Reshaping a minibinder against a DsrE/DsrF-like protein

An aspartate on one of the target's helices sits among a cluster of basic side chains from the binder, with a proline-bearing loop nearby. The target is a DsrE/DsrF-like family protein from Limnohabitans sp., and the binder is a helical minibinder of 92 residues. All structures and binding outcomes here are computed predictions; none comes from an experiment.

Target sequence: MSRTIFALLLALAFSGSGRAQDKAPLFINLASEGHRATMALTFGTRQLEQGHPVTFFINSEAARLVSRAYAKQYGKQQEMIENLLDKGAVILVAPMFMQENGVSPKDLMPGVTLSAPQTGSTYLYKPQTLTLSW

Starting binder sequence: SSEEERAHLARKIARRAFSRYLDSRKGDEYERALEEAERRGLTPEEIEEIAERIAAVIMEEVRKHLRDEGLLELVRAYLLQMISSMLAYLSQ

Predicted structure:
Amino acid sequence: MSRTIFALLLALAFSGSGRAQDKAPLFINLASEGHRATMALTFGTRQLEQGHPVTFFINSEAARLVSRAYAKQYGKQQEMIENLLDKGAVILVAPMFMQENGVSPKDLMPGVTLSAPQTGSTYLYKPQTLTLSW
Amino acid sequence: SSEEERAHLARKIARRAFSRYLDSRKGDEYERALEEAERRGLTPEEIEEIAERIAAVIMEEVRKHLRDEGLLELVRAYLLQMISSMLAYLSQ
């Protein structure tokens, strides 16, 4: 490999690696349904569009938002969730809150991730992570 | 960029095709598999077999609207990942 090609490959590697890590991740704790949920989904979408990694942790009554059985009630929010998934957002729901709110695993929206006890921590403790609750 | 765009498109197609499958009568097979995974746990071999079978059913419908073989393989791979991950989680 010529010295010129080698130097170019090194420069590309350094240039690429630093830029993706400059955008602080946003971790959104979403416990509400209705208007607050719509605002949280809107805000997270805006941040994702600006290049920030975005994770939603769905809990409490918000668990119904990710169930296909509630599509009639939450159709607009589920459309926003699908758009977030399309754009690479991570959407987590804890099984405990699914059970408490009548959300069966069979009804979970495709692409939403079941949050084992340690899964939320993986995203929460990424370097520079900022948190918001709704 | 182009490779990432194709990956995003494949995931979108897979999620939508999976949703349509779940809303159909054919979705009962997935529901039964989930119930078995929770009840007794499935072996890795059982999970692979079930996921491949369900993915094949979904892909029959996807192929009616998509001819790009590279994109089809990405869609299939994502379907397998979603189905297998859920069955494995419930089997623990």
């Amino acid at each position: 490999m010529s010295r010129t090609i080698f130097a170019l490959l090194l420069a590309l590697a350094f240039s690429g690696s630093g830029r993706a890590q400059d955008k602080a991740p946003l971790f959104i704790n979403l416990a509400s349904e209705g208007h607050r949920a719509t605002m949280a989904l809107t805000f997270g979408t805006r941040q994702l569009e600006q290049g920030h990694p975005v994770t939603f942790f769905i809990n409490s009554e918000a668990a119904r938002l990710v169930s296909r059985a509630y599509a009639k009630q939450y159709g607009k929010q589920q459309e926003m969730i699908e758009n977030l998934l399309d754009k690479g957002a991570v959407i987590l729901v804890a099984p405990m809150f699914m059970q408490e709110n009548g959300v069966s695993p069979k009804d979970l929206m495709p692409g939403v991730t079941l949050s084992a006890p340690q899964t939320g921590s993986t995203y929460l403790y990424k370097p520079q992570t900022l948190t918001l609750s709704w | 960029s182009s490779e990432e765009e194709r990956a995003h498109l494949a995931r979108k197609i897979a999620r939508r095709a999976f949703s349509r499958y779940l809303d159909s009568r054919k979705g009962d097979e997935y529901e039964r598999a989930l119930e078995e995974a929770e009840r007794r746990g499935l072996t890795p071999e059982e999970i692979e077999e079930i996921a491949e079978r369900i993915a094949a059913v979904i892909m029959e419908e996807v192929r009616k609207h998509l001819r790009d073989e590279g994109l089809l393989e990405l869609v299939r791979a994502y379907l397998l990942q979603m189905i297998s991950s859920m069955l494995a989680y419930l089997s623990q």

That aspartate is the target's D86. At the start, the binder's first helix meets it with K12, R15 and R16, while F18 and L22 rest on the target's P110 and D23 pairs with the target's R68. The binder's second helix touches the target's K106, and its fourth lies along a nonpolar stretch that includes the target's P105, L108 and L114. Every replacement below is made in the binder, on the best design so far.

With K12R in place, predicted binding stays about level. The lysine on the first helix already touches the target's D86, and arginine adds a salt bridge to it. That may be worth little because R15 and R16 already pair with the same carboxylate. The lysine stays.

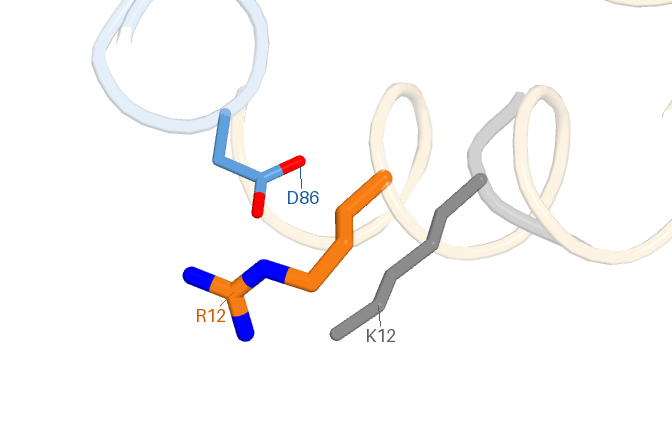
K12R beside the target's D86, with the old side chain in gray, the new one in orange and target residues in blue. Only one of the repeated predictions is pictured each time, with dashes for its possible hydrogen bonds; the discussion ignores those that don't recur across predictions.

Following R15N, the modelled complex is about equally stable. The arginine, also on the first helix, lies against the target's L85, P110 and G111 and forms a salt bridge with D86. The short, neutral asparagine keeps only P110, and the binder's R16 loses its bridge to the target's E82. These losses do not explain a tie, and the replacement is not kept.

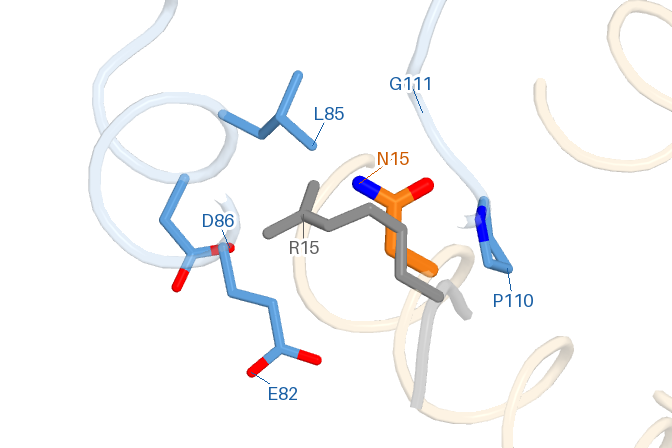
R15N with the target's E82, L85, D86, P110 and G111.

Against the best design so far, L22I+L90Q likely loses on binding. On the first helix, isoleucine still reaches the target's R68 but lets go of P110. On the fourth, glutamine sets a polar group against the target's nonpolar P105. Either could outweigh the bridge that R15 gains to the target's E82, and both leucines stay.

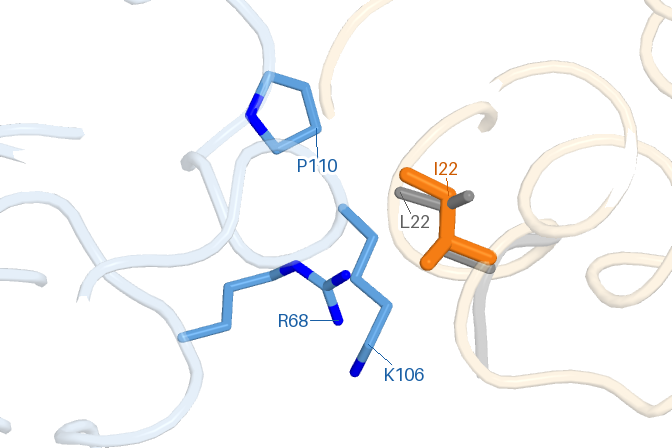
L22I near the target's R68, K106 and P110, with the old binder laid onto the new pose.

Versus the best design so far, the R15L variant is probably the weaker binder. Leucine keeps contact with the target's L85 and P110 but cannot pair with D86. The binder's R16 also parts from the target's E82, and its M82 from P110. Lost charge alone is an incomplete explanation, since asparagine lacks it too and ties. The arginine stays.

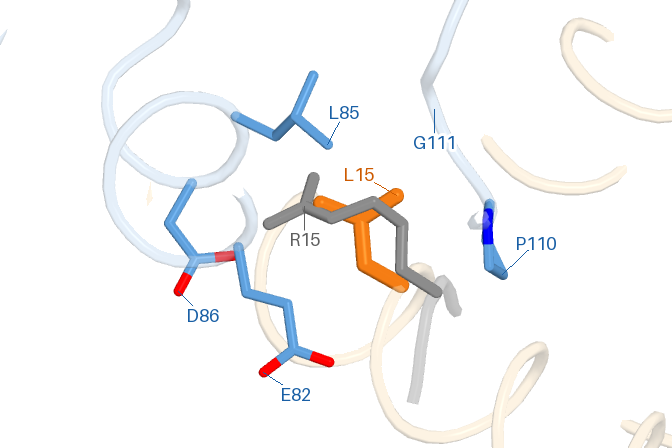
R15L among the target's E82, L85, D86, P110 and G111.

With R15M+L34A in place, computed binding is roughly unchanged. Methionine touches the target's L85 and G111, and alanine on the second helix still meets K106. The binder shifts, forming hydrogen bonds from its R11 and Y30 to the target's backbone at G111 and K106, while its E31 replaces D23 as the partner of the target's R68. The new contacts may offset the lost ones. Neither replacement is kept.

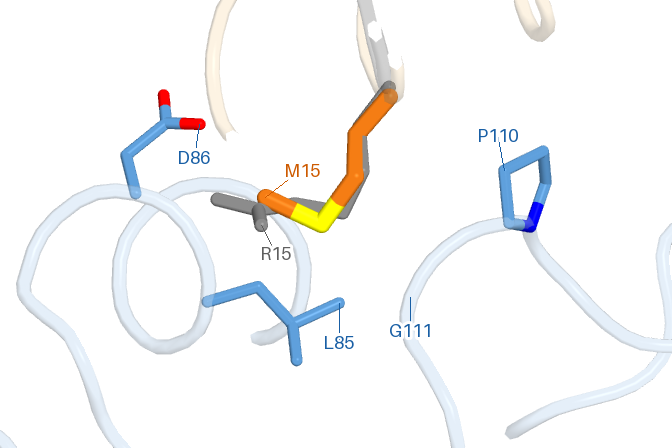
R15M with the target's L85, D86, P110 and G111, the old binder laid onto the new pose.

Following M86P, the complex is predicted to be more stable. The methionine on the fourth helix lies against the target's L108 and L114, whereas proline only grazes L114. On the first helix, H8 now meets the target's D86 and K87, R11 hydrogen-bonds to the backbone of D86, and R16 gives up its salt bridges. Proline tends to bend a helix, so the gain may come from a subtly reseated binder. This becomes the best design so far.

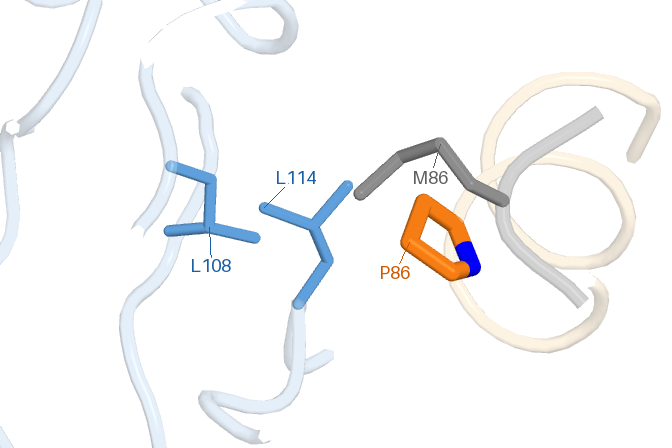
M86P next to the target's L108 and L114.

Against this design, R15W likely loses on binding by a wide margin. The arginine now bridges both E82 and D86 of the target and also touches P110. With tryptophan, the binder cannot be placed on the target with confidence. A bulky, neutral ring plausibly makes a poor substitute between two acids, and it is discarded.

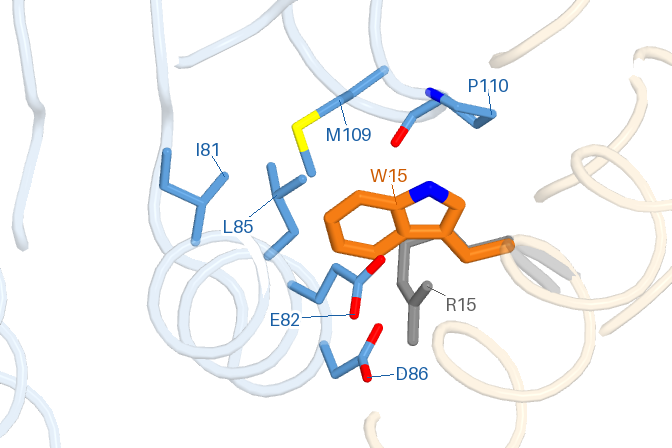
R15W laid onto the earlier design's pose, near the target's E82, L85, D86 and P110.

Versus the best design so far, the L22S variant is probably a much weaker binder. Leucine spans the target's R68 and P110, while the small, polar serine just brushes R68. The isoleucine tried earlier also loses P110, which suggests that this position needs nonpolar reach to the proline. Leucine stays.

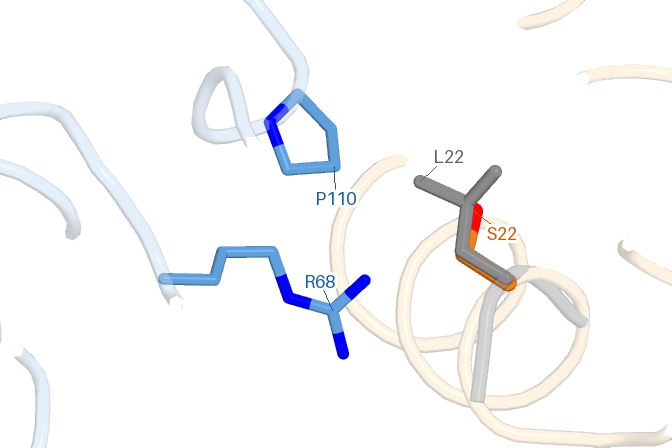
L22S facing the target's R68 and P110.

With R15N in place on the proline-containing design, predicted binding falls sharply. The bridges to the target's E82 and D86 have no substitute, and no reliable binding arrangement emerges. The same replacement ties in the starting design, so the binder seems to depend more on R15 now that R16 no longer pairs with those acids. It is not kept.

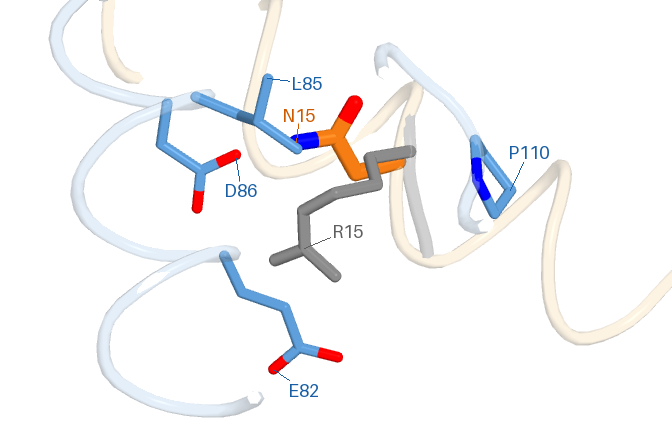
R15N laid onto the earlier design's pose, beside the target's E82, L85, D86 and P110.

Following K12R+Y89V, the modelled complex is more stable. Arginine touches the target's D86 as lysine does, this time without a salt bridge. On the fourth helix, tyrosine contacts the target's P95, L114, S115 and A116 and hydrogen-bonds to the backbone of S115; valine keeps only L114. The contacts do not explain the gain. K12R has been tried alone only on the starting design, so neither replacement can take the credit, and both are carried forward.

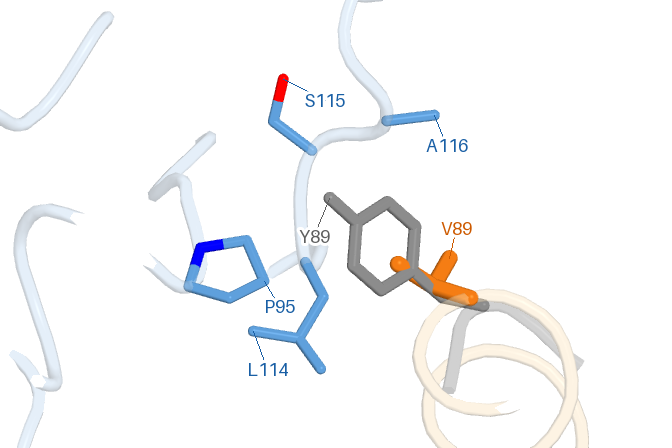
Y89V with the target's P95, L114, S115 and A116.

Against the updated design, S19F likely ties on binding. The serine on the first helix hardly reaches the target's P110, while phenylalanine leans on both P110 and R68. The binder's L22 already covers these residues, which may leave little to gain. Serine stays.

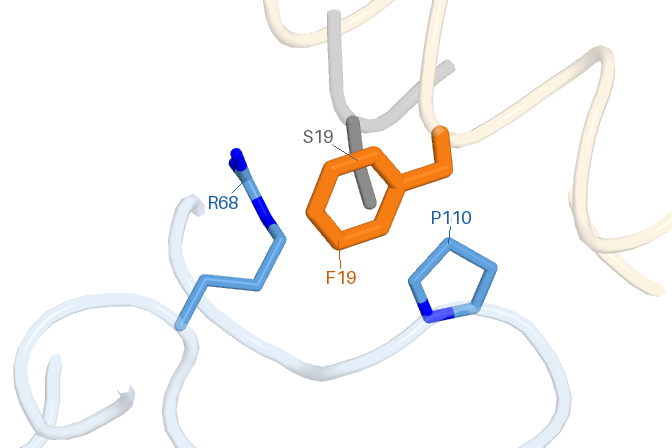
S19F near the target's R68 and P110.

Versus the best design so far, the H8Y variant is probably the stronger binder. Both rings, early in the first helix, lie against the target's D86 and K87. The partners are unchanged, but the larger tyrosine may cover them better, particularly the lysine's hydrocarbon chain. H8Y is carried forward.

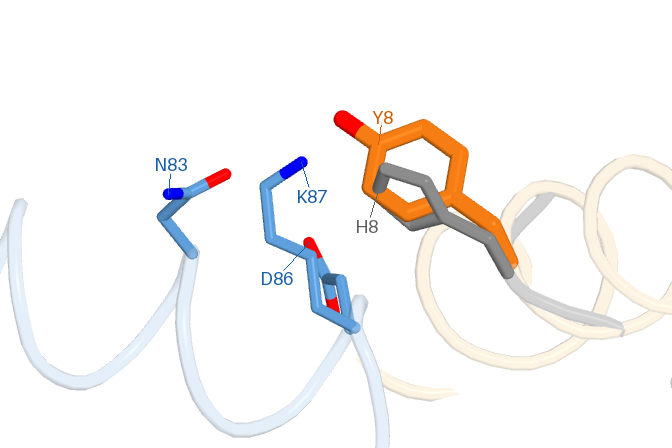
H8Y beside the target's N83, D86 and K87, with the old binder laid onto the new pose.

With E73Q in place, computed binding stays about level. Neither side chain at this fourth-helix position makes lasting contact with the target, so removing the charge presumably matters little. Glutamate stays.

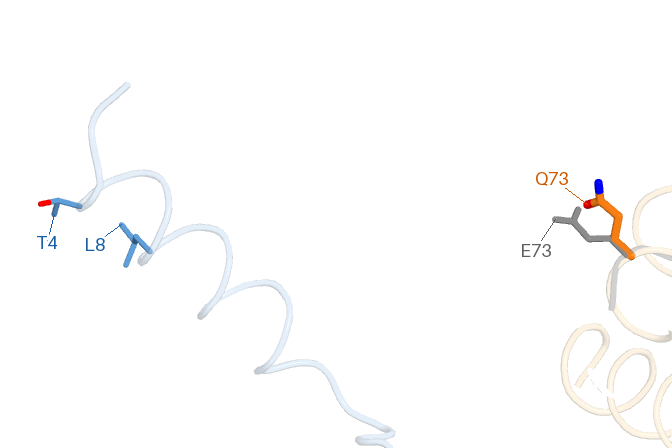
E73Q with the target's T4 and L8.

Following E73I, the complex is predicted to be about as stable as before. Isoleucine does not engage the target either. Elsewhere, the binder's E48 gains a hydrogen bond to the backbone of the target's S2, with no evident benefit, and the replacement is dropped.

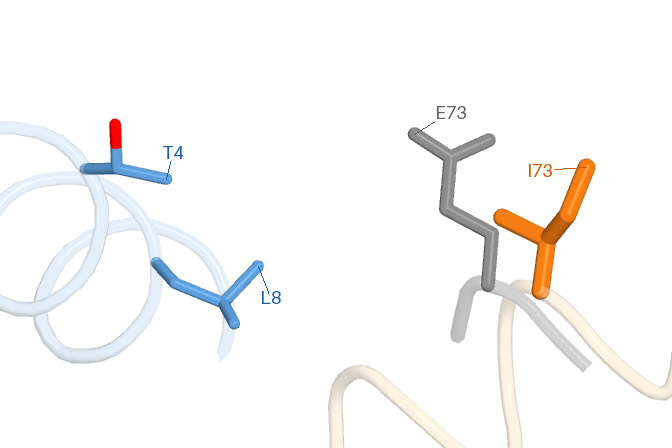
E73I with the target's T4 and L8.

Against the best design so far, E31A likely ties on binding. The glutamate on the second helix touches the target's K106 without forming a salt bridge, and alanine preserves the contact. The carboxylate thus appears dispensable, but with nothing gained the design stays as it is.

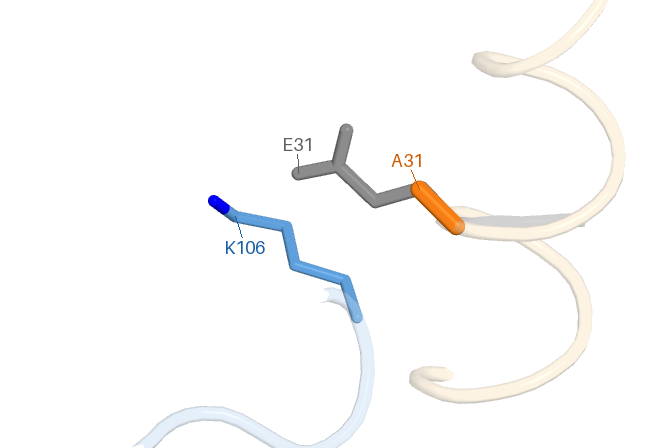
E31A next to the target's K106.

Versus the best design so far, the R15L+L22I variant is probably a far weaker binder. Leucine touches the target's L85, D86 and P110 but forfeits the bridges to E82 and D86, and isoleucine again loses P110. The binder shifts, its R16 pairing with D86 once more and its M82 leaving the target's G111. Either replacement could contribute to the drop, and neither is kept.

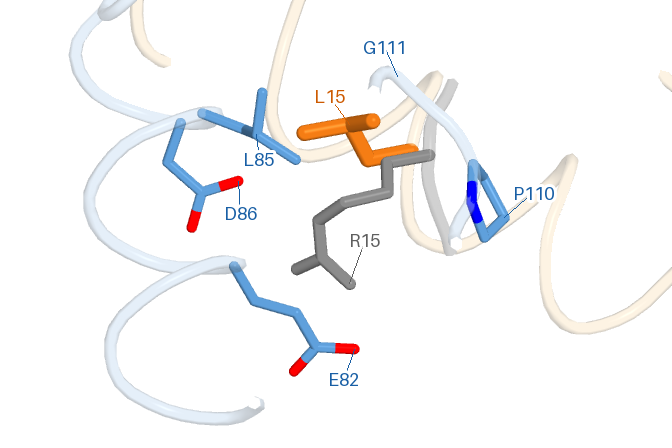
R15L among the target's E82, L85, D86, P110 and G111.

With Q92M in place, predicted binding holds roughly steady. The glutamine at the binder's C-terminus skims the target's A116 and P117, and methionine settles against A116. A chain end may be too mobile to profit from that contact. Glutamine stays.

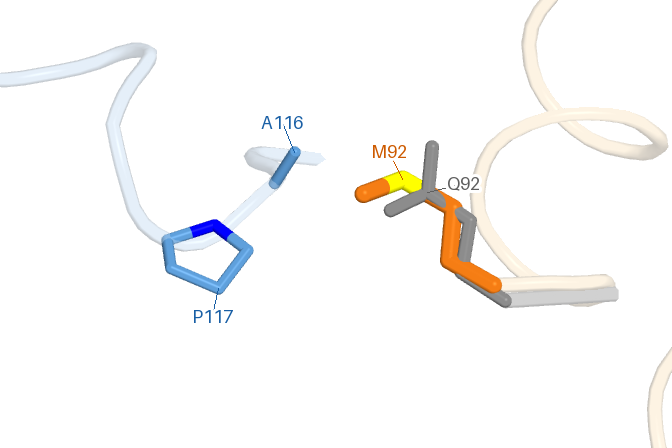
Q92M near the target's A116 and P117.

Following R11Q, the modelled complex is much less stable. The arginine on the first helix hydrogen-bonds to the backbone of the target's D86 and lies against D86 and G88. Glutamine, though also a hydrogen-bond donor, is shorter and holds no steady contact. The binder shifts, and its Y8 slips from D86 toward G88, suggesting that R11 fixes the helix in position. Arginine stays.

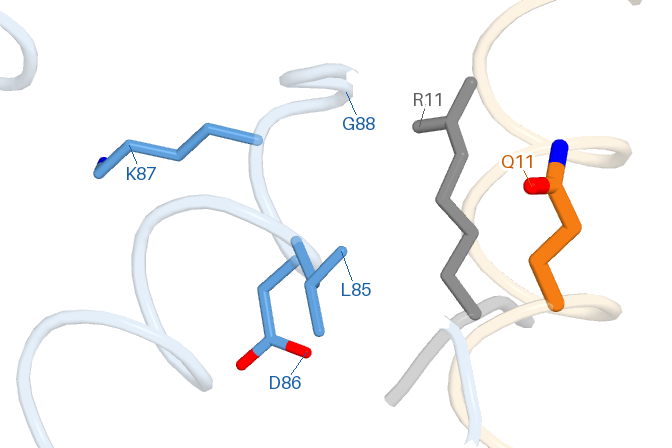
R11Q with the target's L85, D86, K87 and G88.

Against the best design so far, E52N likely ties on binding. This third-helix position has no sustained contact with the target as either residue, which fits the lack of effect. It is not kept.

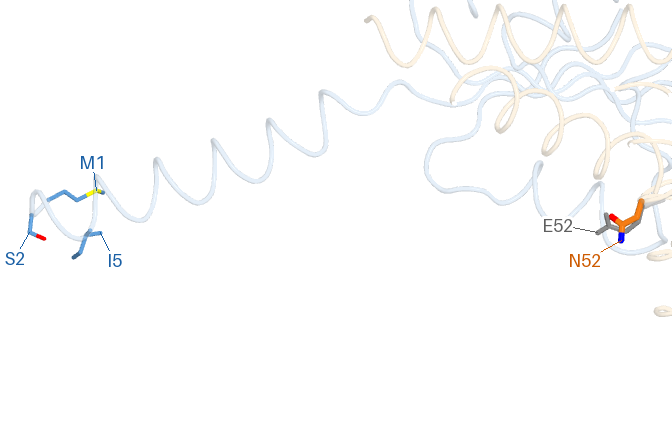
E52N with the target's M1, S2 and I5.

The best design overall carries H8Y+K12R+M86P+Y89V. It is predicted to bind far better than the starting design, with a confidently modelled interface.

Final binder sequence: SSEEERAYLARRIARRAFSRYLDSRKGDEYERALEEAERRGLTPEEIEEIAERIAAVIMEEVRKHLRDEGLLELVRAYLLQMISSPLAVLSQ

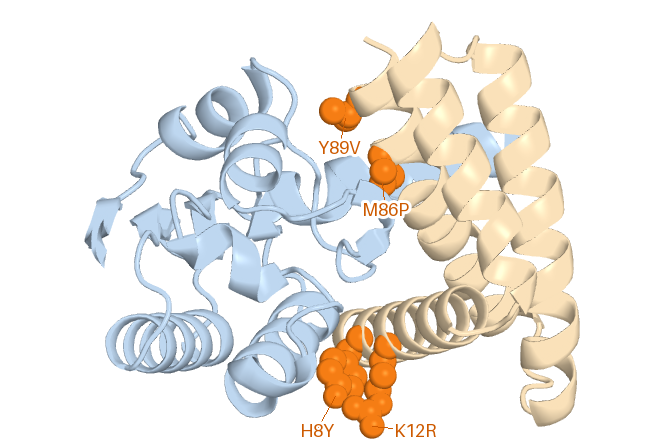
The whole final complex, with the target in pale blue, the binder in pale orange and the side chains that differ from the start as orange spheres.

The predictions favor a binder whose first helix surrounds the target's D86. They call for arginine at binder position 11 to reach the backbone of D86, arginine at 15 to bridge E82 and D86, and tyrosine over histidine at 8, against D86 and K87. Position 12 accepts lysine or arginine. Farther along, leucine at 22 covers the target's P110 and R68, flanked by the binder's F18 and D23, which are never varied.

On the fourth helix, the predictions favor proline over methionine at 86. Valine at 89, tested only alongside K12R, and leucine at 90 supply nonpolar contact with the target's L114, and that leucine also meets P105.

The changes to avoid are shortening R11, putting a small polar residue at 22, and replacing R15 once it bridges both acids, even though the starting design tolerates some replacements there. The replacements tried at binder positions 19, 31, 52, 73 and 92 offer no predicted gain, even where they add contact.